Biochemist: The target is an Rrf2 family transcriptional regulator from Bacteroidota: MFSNAAEYAIKACIWIALNSSEDRYVTINEIIEHTHLPRAFTAKTLQTLAKNKIVNSIKGPNGGFCIMHNKPEDISLLAIVQAIDGNGLIHNCVLGLDVCSDIKPCPAHPKFKPIRNEITNFLMNTSLKDLTRGIHEKEVFLKL

The starting design is a 64-residue minibinder: SDAFDELAFRLAEYMADAIRRVNGPDPSDDLIDEAARYAASLFGDTSGELADRFRRLLRRRLNA

A model of the two together, with the target as the first chain:
């Protein structure tokens, strides 16, 4: 039904990062209203992200989701992508740790290794903070 | 139009520059297709729509 699982996870993380704080948690209803994501898929995605400690989940009537336990290091795109990857084989291939005989999306071609490494570097070096900072700046300019 | 579209554009630019460095000025369609499918698979693409998006972005960048 929904072919872009990591796309939806990234959109949810961006919204939560922009709108949550120590005193304010973002509810699933707020995420759905802003992102227009399907409710069932959004709930599953948030559960997966919380299980993998990308977001914090607080239960109860004042609960919701937040990103406030960040260490000095930001949450990378790689961390989000890996959290959505239920197979784990893609994770090993991205890190260059395996033989790609059983991973159909991972080309074994020698010319592809440098390209794969550059994709991995992009994912490792692009953080959720980088994405939220750029989006905030762009939205401000577009609204002026 | 949204944050993911900008991410996809930036990643495609990064991939295109890497492809040009590895394969020279006229990369094969097979290599472009492999890069597009690989990147899309990392984001959980099951329909091929994201792979098609990366493929189009790569061809636009590499042919410019």
């Amino acid at each position: 039904m929904f072919s872009n699982a990591a796309e939806y996870a990234i959109k949810a993380c961006i919204w939560i990062a922009l709108n949550s704080s120590e005193d304010r948690y973002v509810t699933i209803n707020e995420i759905i209203e802003h992102t227009h994501l399907p409710r069932a898929f959004t709930a599953k995605t948030l559960q997966t992200l919380a299980k993998n400690k990308i977001v914090n989940s607080i239960k109860g009537p004042n609960g919701g989701f937040c990103i406030m336990h960040n260490k000095p290091e930001d949450i990378s795109l790689l961390a989000i992508v890996q959290a959505i990857d239920g197979n784990g084989l893609i994770h090993n291939c991205v890190l260059g740790l395996d033989v790609c005989s059983d991973i159909k999306p991972c080309p074994a071609h020698p010319k592809f290794k440098p390209i794969r490494n550059e994709i991995t570097n992009f994912l490792m070096n692009t953080s959720l903070k980088d994405l939220t900072r750029g989006i905030h700046e762009k939205e401000v300019f577009l609204k002026l | 139009s949204d944050a993911f579209d900008e991410l996809a554009f930036r990643l495609a630019e990064y991939m295109a520059d890497a492809i040009r460095r590895v394969n020279g000025p006229d990369p094969s369609d097979d290599l472009i297709d492999e890069a597009a499918r690989y990147a899309a698979s990392l984001f959980g693409d099951t329909s091929g729509e994201l792979a098609d998006r990366f493929r189009r972005l790569l061809r636009r960048r590499l042919n410019a």

Where do they meet?

Structural biologist: The binder's first two helices cover a mostly helical site, where the target's hydrophobic I10, L77, F112, I115, I119 and F122 lie alongside charged K11, K111 and E118. All structures and outcomes here are computed from predictions of the interface, not measured.

Biochemist: The start is our first incumbent. What about A35S in helix 2 with D45N in a loop?

Structural biologist: The pair is predicted to be tolerated, but isn't adopted. Serine, like alanine, only grazes target F112 and I115. The new asparagine hydrogen-bonds to target N4, while binder F43 loses target V81, so gains and losses may cancel.

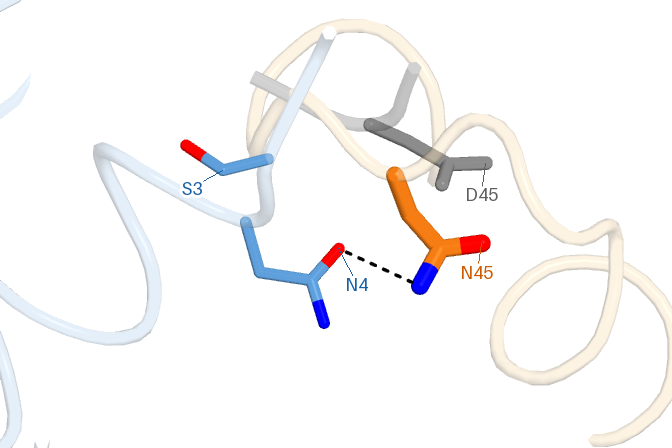
D45N beside target S3 and N4, with the old side chain gray, the new orange and target residues blue. In every panel, a dashed line is a polar contact in that particular model; only those that persist from model to model count as bonds in the text.

Biochemist: And F4N, F43Q and T46Y?

Structural biologist: Predicted binding is far weaker, with no reliable placement of the binder. Both phenylalanines lay against target I10, and F43 also covered target A6 and V81. Polar amides probably suit that greasy patch poorly, though the loop change may contribute.

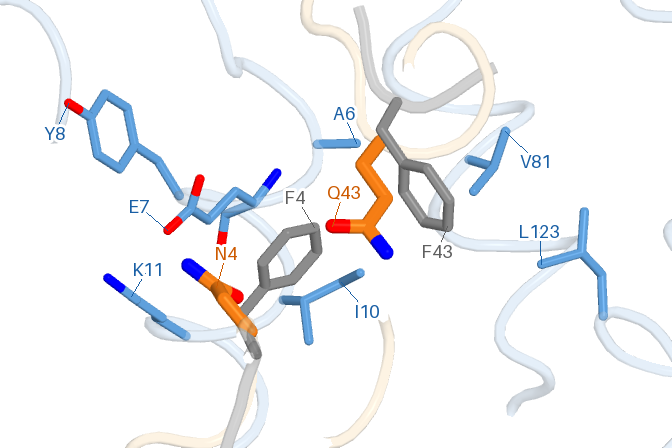
F43Q and F4N laid onto the earlier pose, near target A6, I10 and V81.

Biochemist: What do D2Y and A18I do?

Structural biologist: They are predicted to be very damaging, leaving the pose uncertain. Tyrosine cannot keep D2's salt bridge to target K11, and branched isoleucine may crowd target I115 and E118, where helix 1's small alanine fitted.

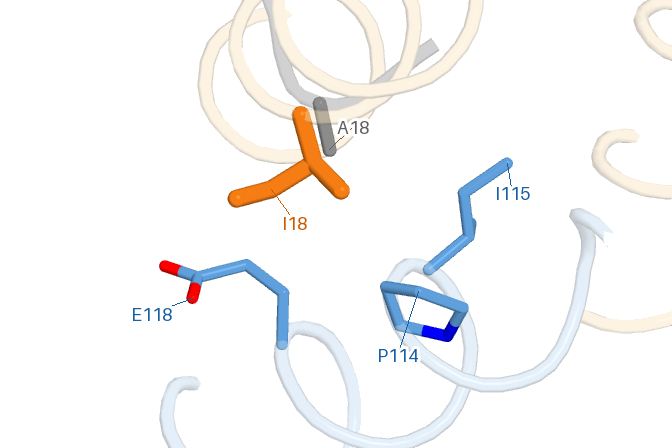
A18I with target P114, I115 and E118.

Biochemist: How about F4W, G44N and R53K?

Structural biologist: Predicted affinity falls sharply. Tryptophan keeps target E7 and I10 and adds K11, while the loop asparagine bonds to target F2's backbone. But the binder shifts, its F43 leaves target A6 and I10, and like charges approach each other, plausibly outweighing the gains.

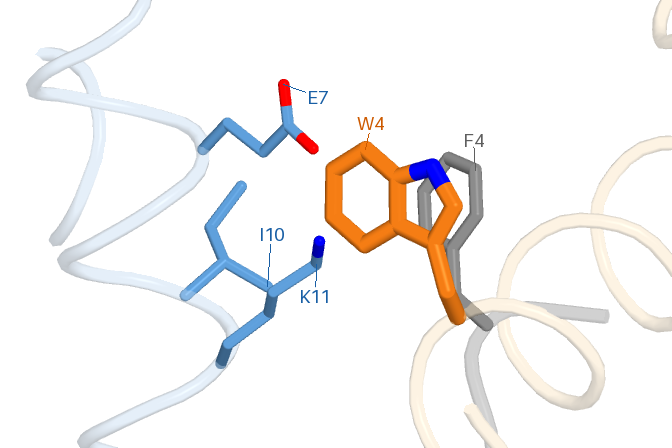
F4W with target E7, I10 and K11.

Biochemist: A3I and L11I, both in helix 1?

Structural biologist: That variant is a poorer predicted binder. The pose moves, position 3 loses target I135, and position 11 keeps target F122 but loses I119. Shape seems to matter as well as hydrophobicity, since isoleucine branches nearer the backbone than leucine.

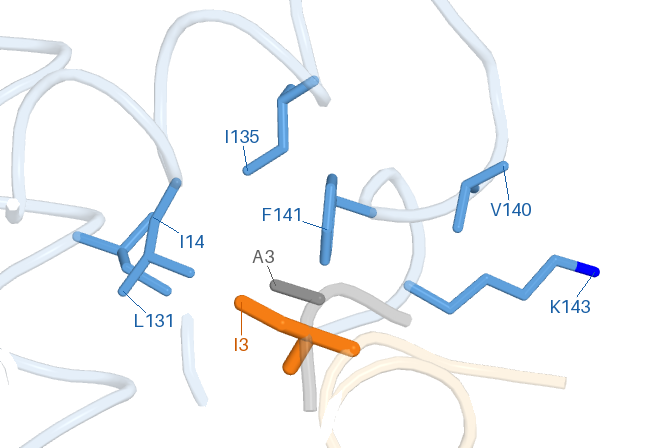
A3I with target I14 and I135.

Biochemist: What happens with F4K, L7W and L50S?

Structural biologist: Predicted binding is much weaker, and no dependable pose emerges. Binder L7 nestled among target I10, L77 and F122, where tryptophan may be too bulky. Lysine would also bring charge to where F4 covered target I10.

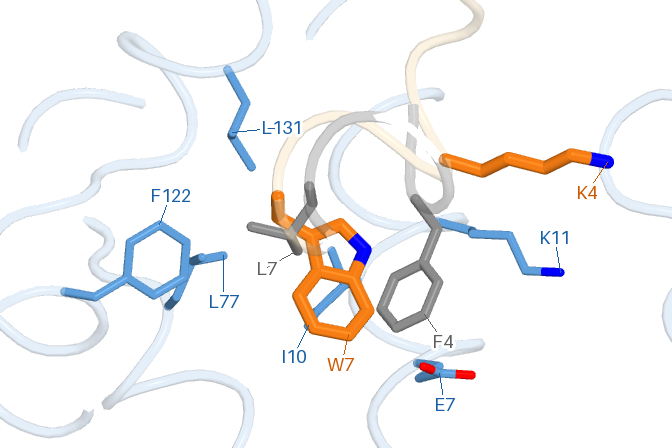
L7W and F4K with target I10, L77 and F122.

Biochemist: And M15A, R21I and E49D?

Structural biologist: Together they are predicted to diminish binding greatly. Alanine still meets target I119 but offers less surface than methionine, and isoleucine forfeits R21's salt bridge to target E118. Either could matter, whereas binder position 49 was only peripheral.

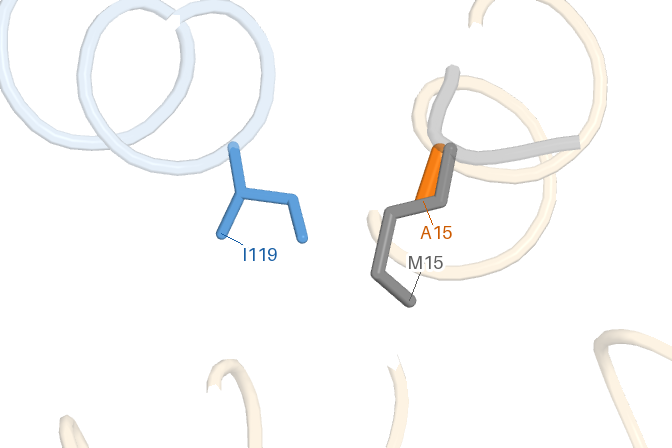
M15A with target I119.

Biochemist: What of E6D with A18Q?

Structural biologist: Predicted affinity falls a long way. The shorter aspartate loses the salt bridge to target K138. Glutamine keeps target E118 but leaves I115, and binder R21's bridge to E118 disappears too. This variant cannot separate the two changes.

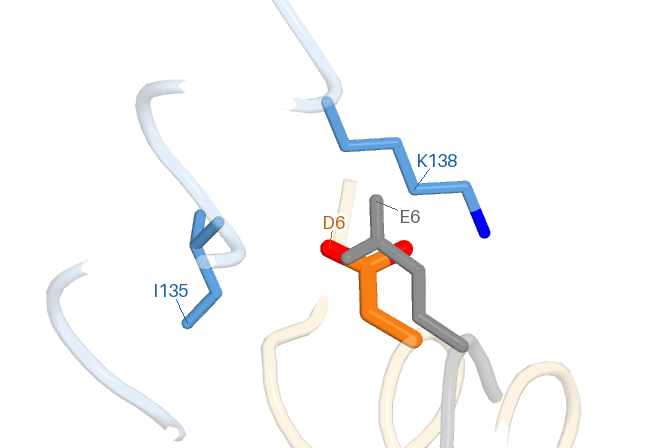
E6D with target I135 and K138.

Biochemist: E34Y in helix 2, with S47A in the loop?

Structural biologist: Predicted binding is about level, so the incumbent stays. Glutamate rested against target P107, and tyrosine adds F112, I115 and a hydrogen bond to R116. However, binder L31 loses target I115 and binder Y38 loses target F112, suggesting tyrosine largely takes over its neighbors' contacts.

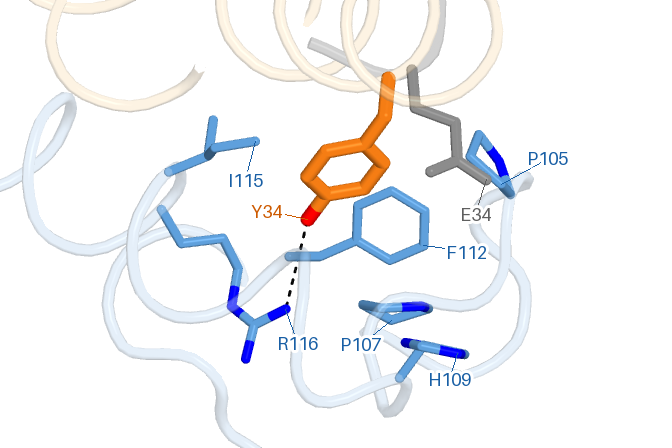
E34Y with target P107, F112, I115 and R116.

Biochemist: How do F4Y, E6G and A18N fare?

Structural biologist: They make a far poorer predicted binder, without a trustworthy pose. Glycine removes the bridge to target K138 and may loosen helix 1, while the other changes add polar groups where the binder met target I10 and I115.

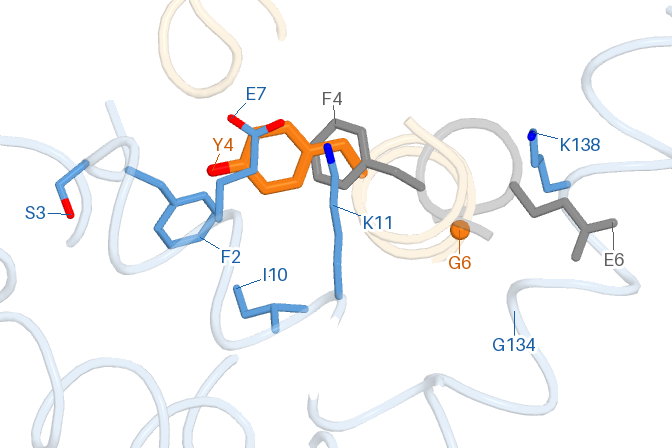
F4Y and E6G with target E7, I10 and K138.

Biochemist: And E6Y with A35F?

Structural biologist: The combination is predicted to be severely damaging. Tyrosine trades the bridge to target K138 for contact with G134. Phenylalanine presses against target F112 and I115, which alanine only skimmed, and its bulk may explain why the binder shifts and its A18 leaves I115.

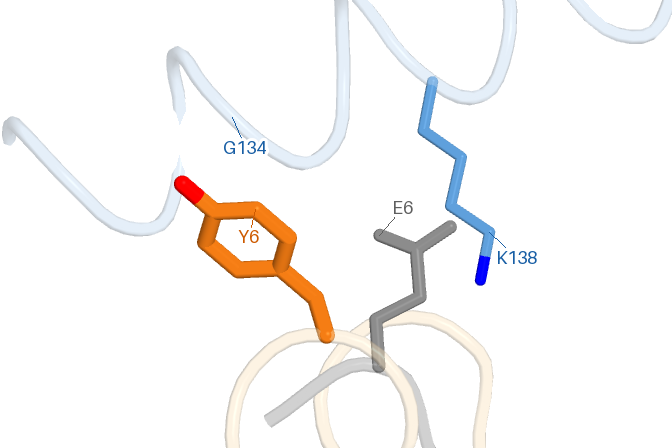
E6Y with target G134 and K138.

Biochemist: Y38L in helix 2, with L50M in helix 3?

Structural biologist: Predicted binding is weaker. Leucine retains tyrosine's target partners F112, R116 and I119 and adds I103, while methionine makes no lasting contact. The cost may lie in the altered pose, which separates binder F4 from target I10 and binder M15 from target I119.

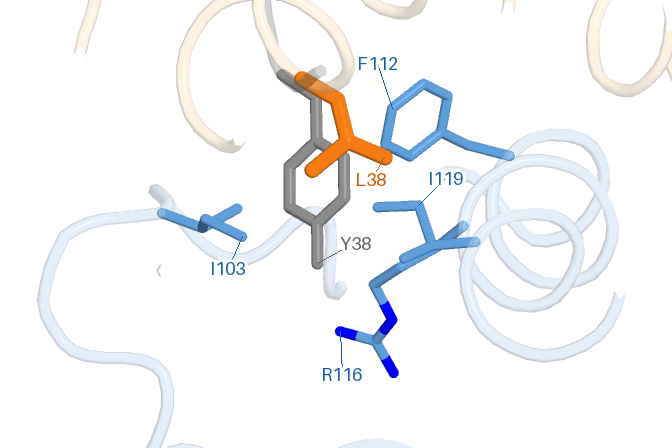
Y38L near target F112, R116 and I119, with the old binder laid onto the new pose.

Biochemist: What about E6D with E34M?

Structural biologist: Predicted affinity rises, and this becomes the incumbent. Position 34 exchanges target P107 for H109 and F112, rings that suit a flexible, nonpolar methionine, and binder L31 gains target K111. Aspartate again gives up the bridge to target K138, so methionine is the likelier contributor, though it isn't isolated.

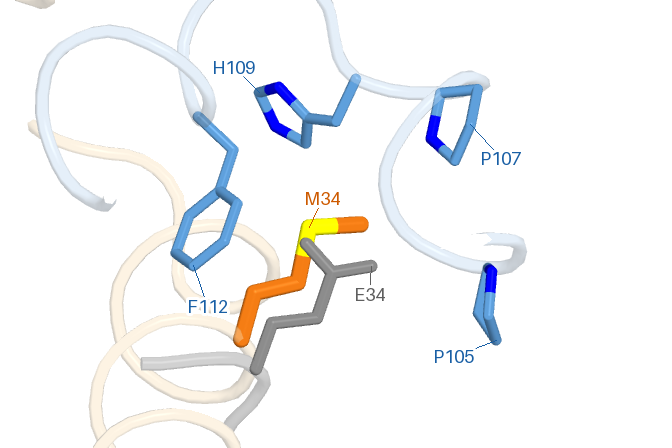
E34M with target P107, H109 and F112.

Biochemist: On that background, V22I and Y38F?

Structural biologist: They are predicted to be tolerated, without enough benefit to be kept. Isoleucine holds target P114 and swaps K111 for I115. Phenylalanine preserves contact with target F112, R116 and I119, suggesting the ring does most of tyrosine's work here.

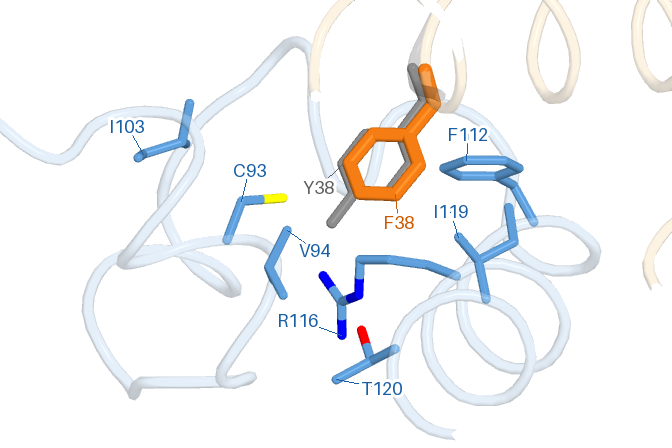
Y38F with target V94, F112, R116 and I119.

Biochemist: D2S and A3P, near the binder's amino terminus?

Structural biologist: These are predicted to diminish binding. Proline engages target I14 and I135, whereas the incumbent's alanine just brushes I14. Serine, though, loses D2's contact with target F141 and removes a negative charge near target K11, which may cost more.

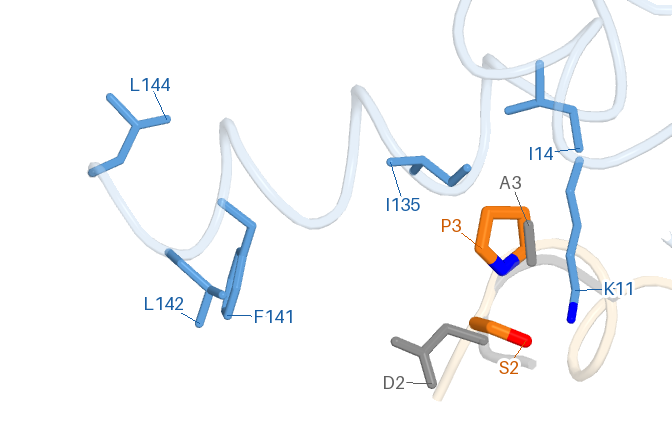
A3P and D2S with target K11, I14, I135 and F141.

Biochemist: And D2S with L31I and Y38F?

Structural biologist: Predicted affinity falls. Helix 2's L31 reached target H109, K111, F112 and I115, but isoleucine keeps only K111. Serine again loses target F141. Since Y38F appeared in a tolerated variant, those losses are the likelier causes.

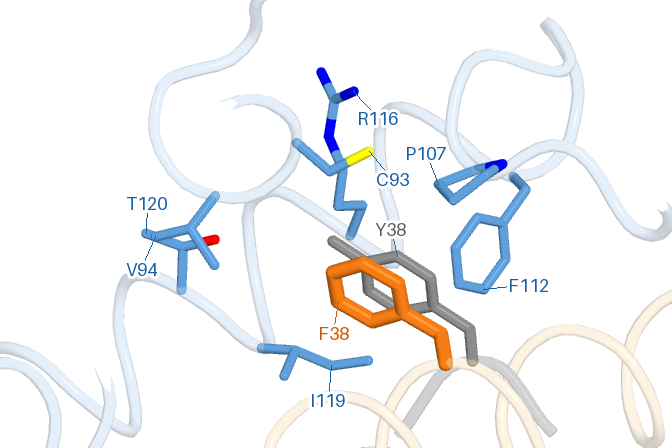
Y38F with target C93, P107, F112 and R116.

Biochemist: What do V22I, N23A and R59Y do?

Structural biologist: They are predicted to boost binding, and all are carried forward. Near the end of helix 1, isoleucine keeps valine's target partners K111 and P114 while adding I115. Binder Y38 gains a hydrogen bond to target T120 and binder F43 reaches target L77, although R21's salt bridge goes. Fuller packing may help, but V22I brought no gain alongside Y38F. Contacts don't explain any role for the others: position 23 still only grazes target K111, and 59 has no persistent partner.

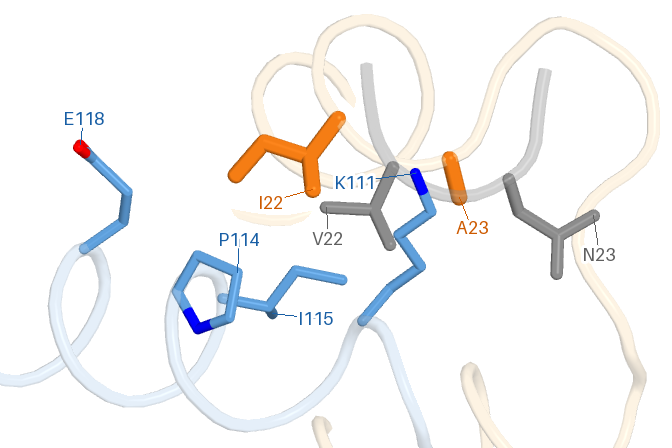
V22I and N23A with target K111, P114 and I115.

Biochemist: How about L31E, A35P and A39K in helix 2?

Structural biologist: Predicted binding is drastically weaker, and the binder finds no convincing position. Glutamate and lysine would bring charges toward target F112, I115 and I119, while a mid-helix proline probably disrupts the backbone.

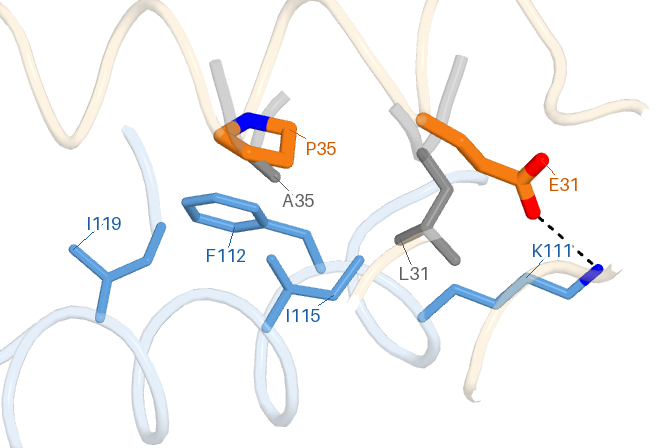
L31E and A35P with target K111, F112, I115 and I119.

Biochemist: Which design comes out best overall?

Structural biologist: The one carrying E6D, V22I, N23A, E34M and R59Y, a far better predicted binder than the start, with a confidently modelled interface: SDAFDDLAFRLAEYMADAIRRIAGPDPSDDLIDMAARYAASLFGDTSGELADRFRRLLYRRLNA

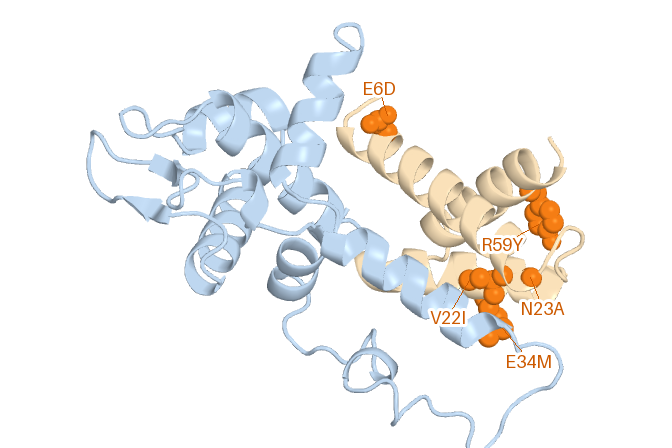
The final complex, with the target pale blue, the binder pale orange and side chains that differ from the start as orange spheres.

Biochemist: So what does this target want from a binder?

Structural biologist: The predictions favor a closely fitted hydrophobic face across two helices. Binder F4, L7 and F43 supply phenyl rings and leucine around target I10. Binder L11 and Y14 cover target F122, while M15 and an aromatic ring at 38 meet target I119. Around target H109 to I115, the favored binder residues are nonpolar: isoleucine at 22, leucine at 31 and methionine at 34. At the edge, they favor keeping binder D2 near target K11, whereas the bridges to target K138 and E118 appear dispensable.

Because the changes came in groups, these preferences are inferences. They argue for keeping binder positions 18 and 35 small, and against polar or charged replacements in the hydrophobic face, mid-helix proline, and bulk that gains local contacts while displacing the rest of the interface.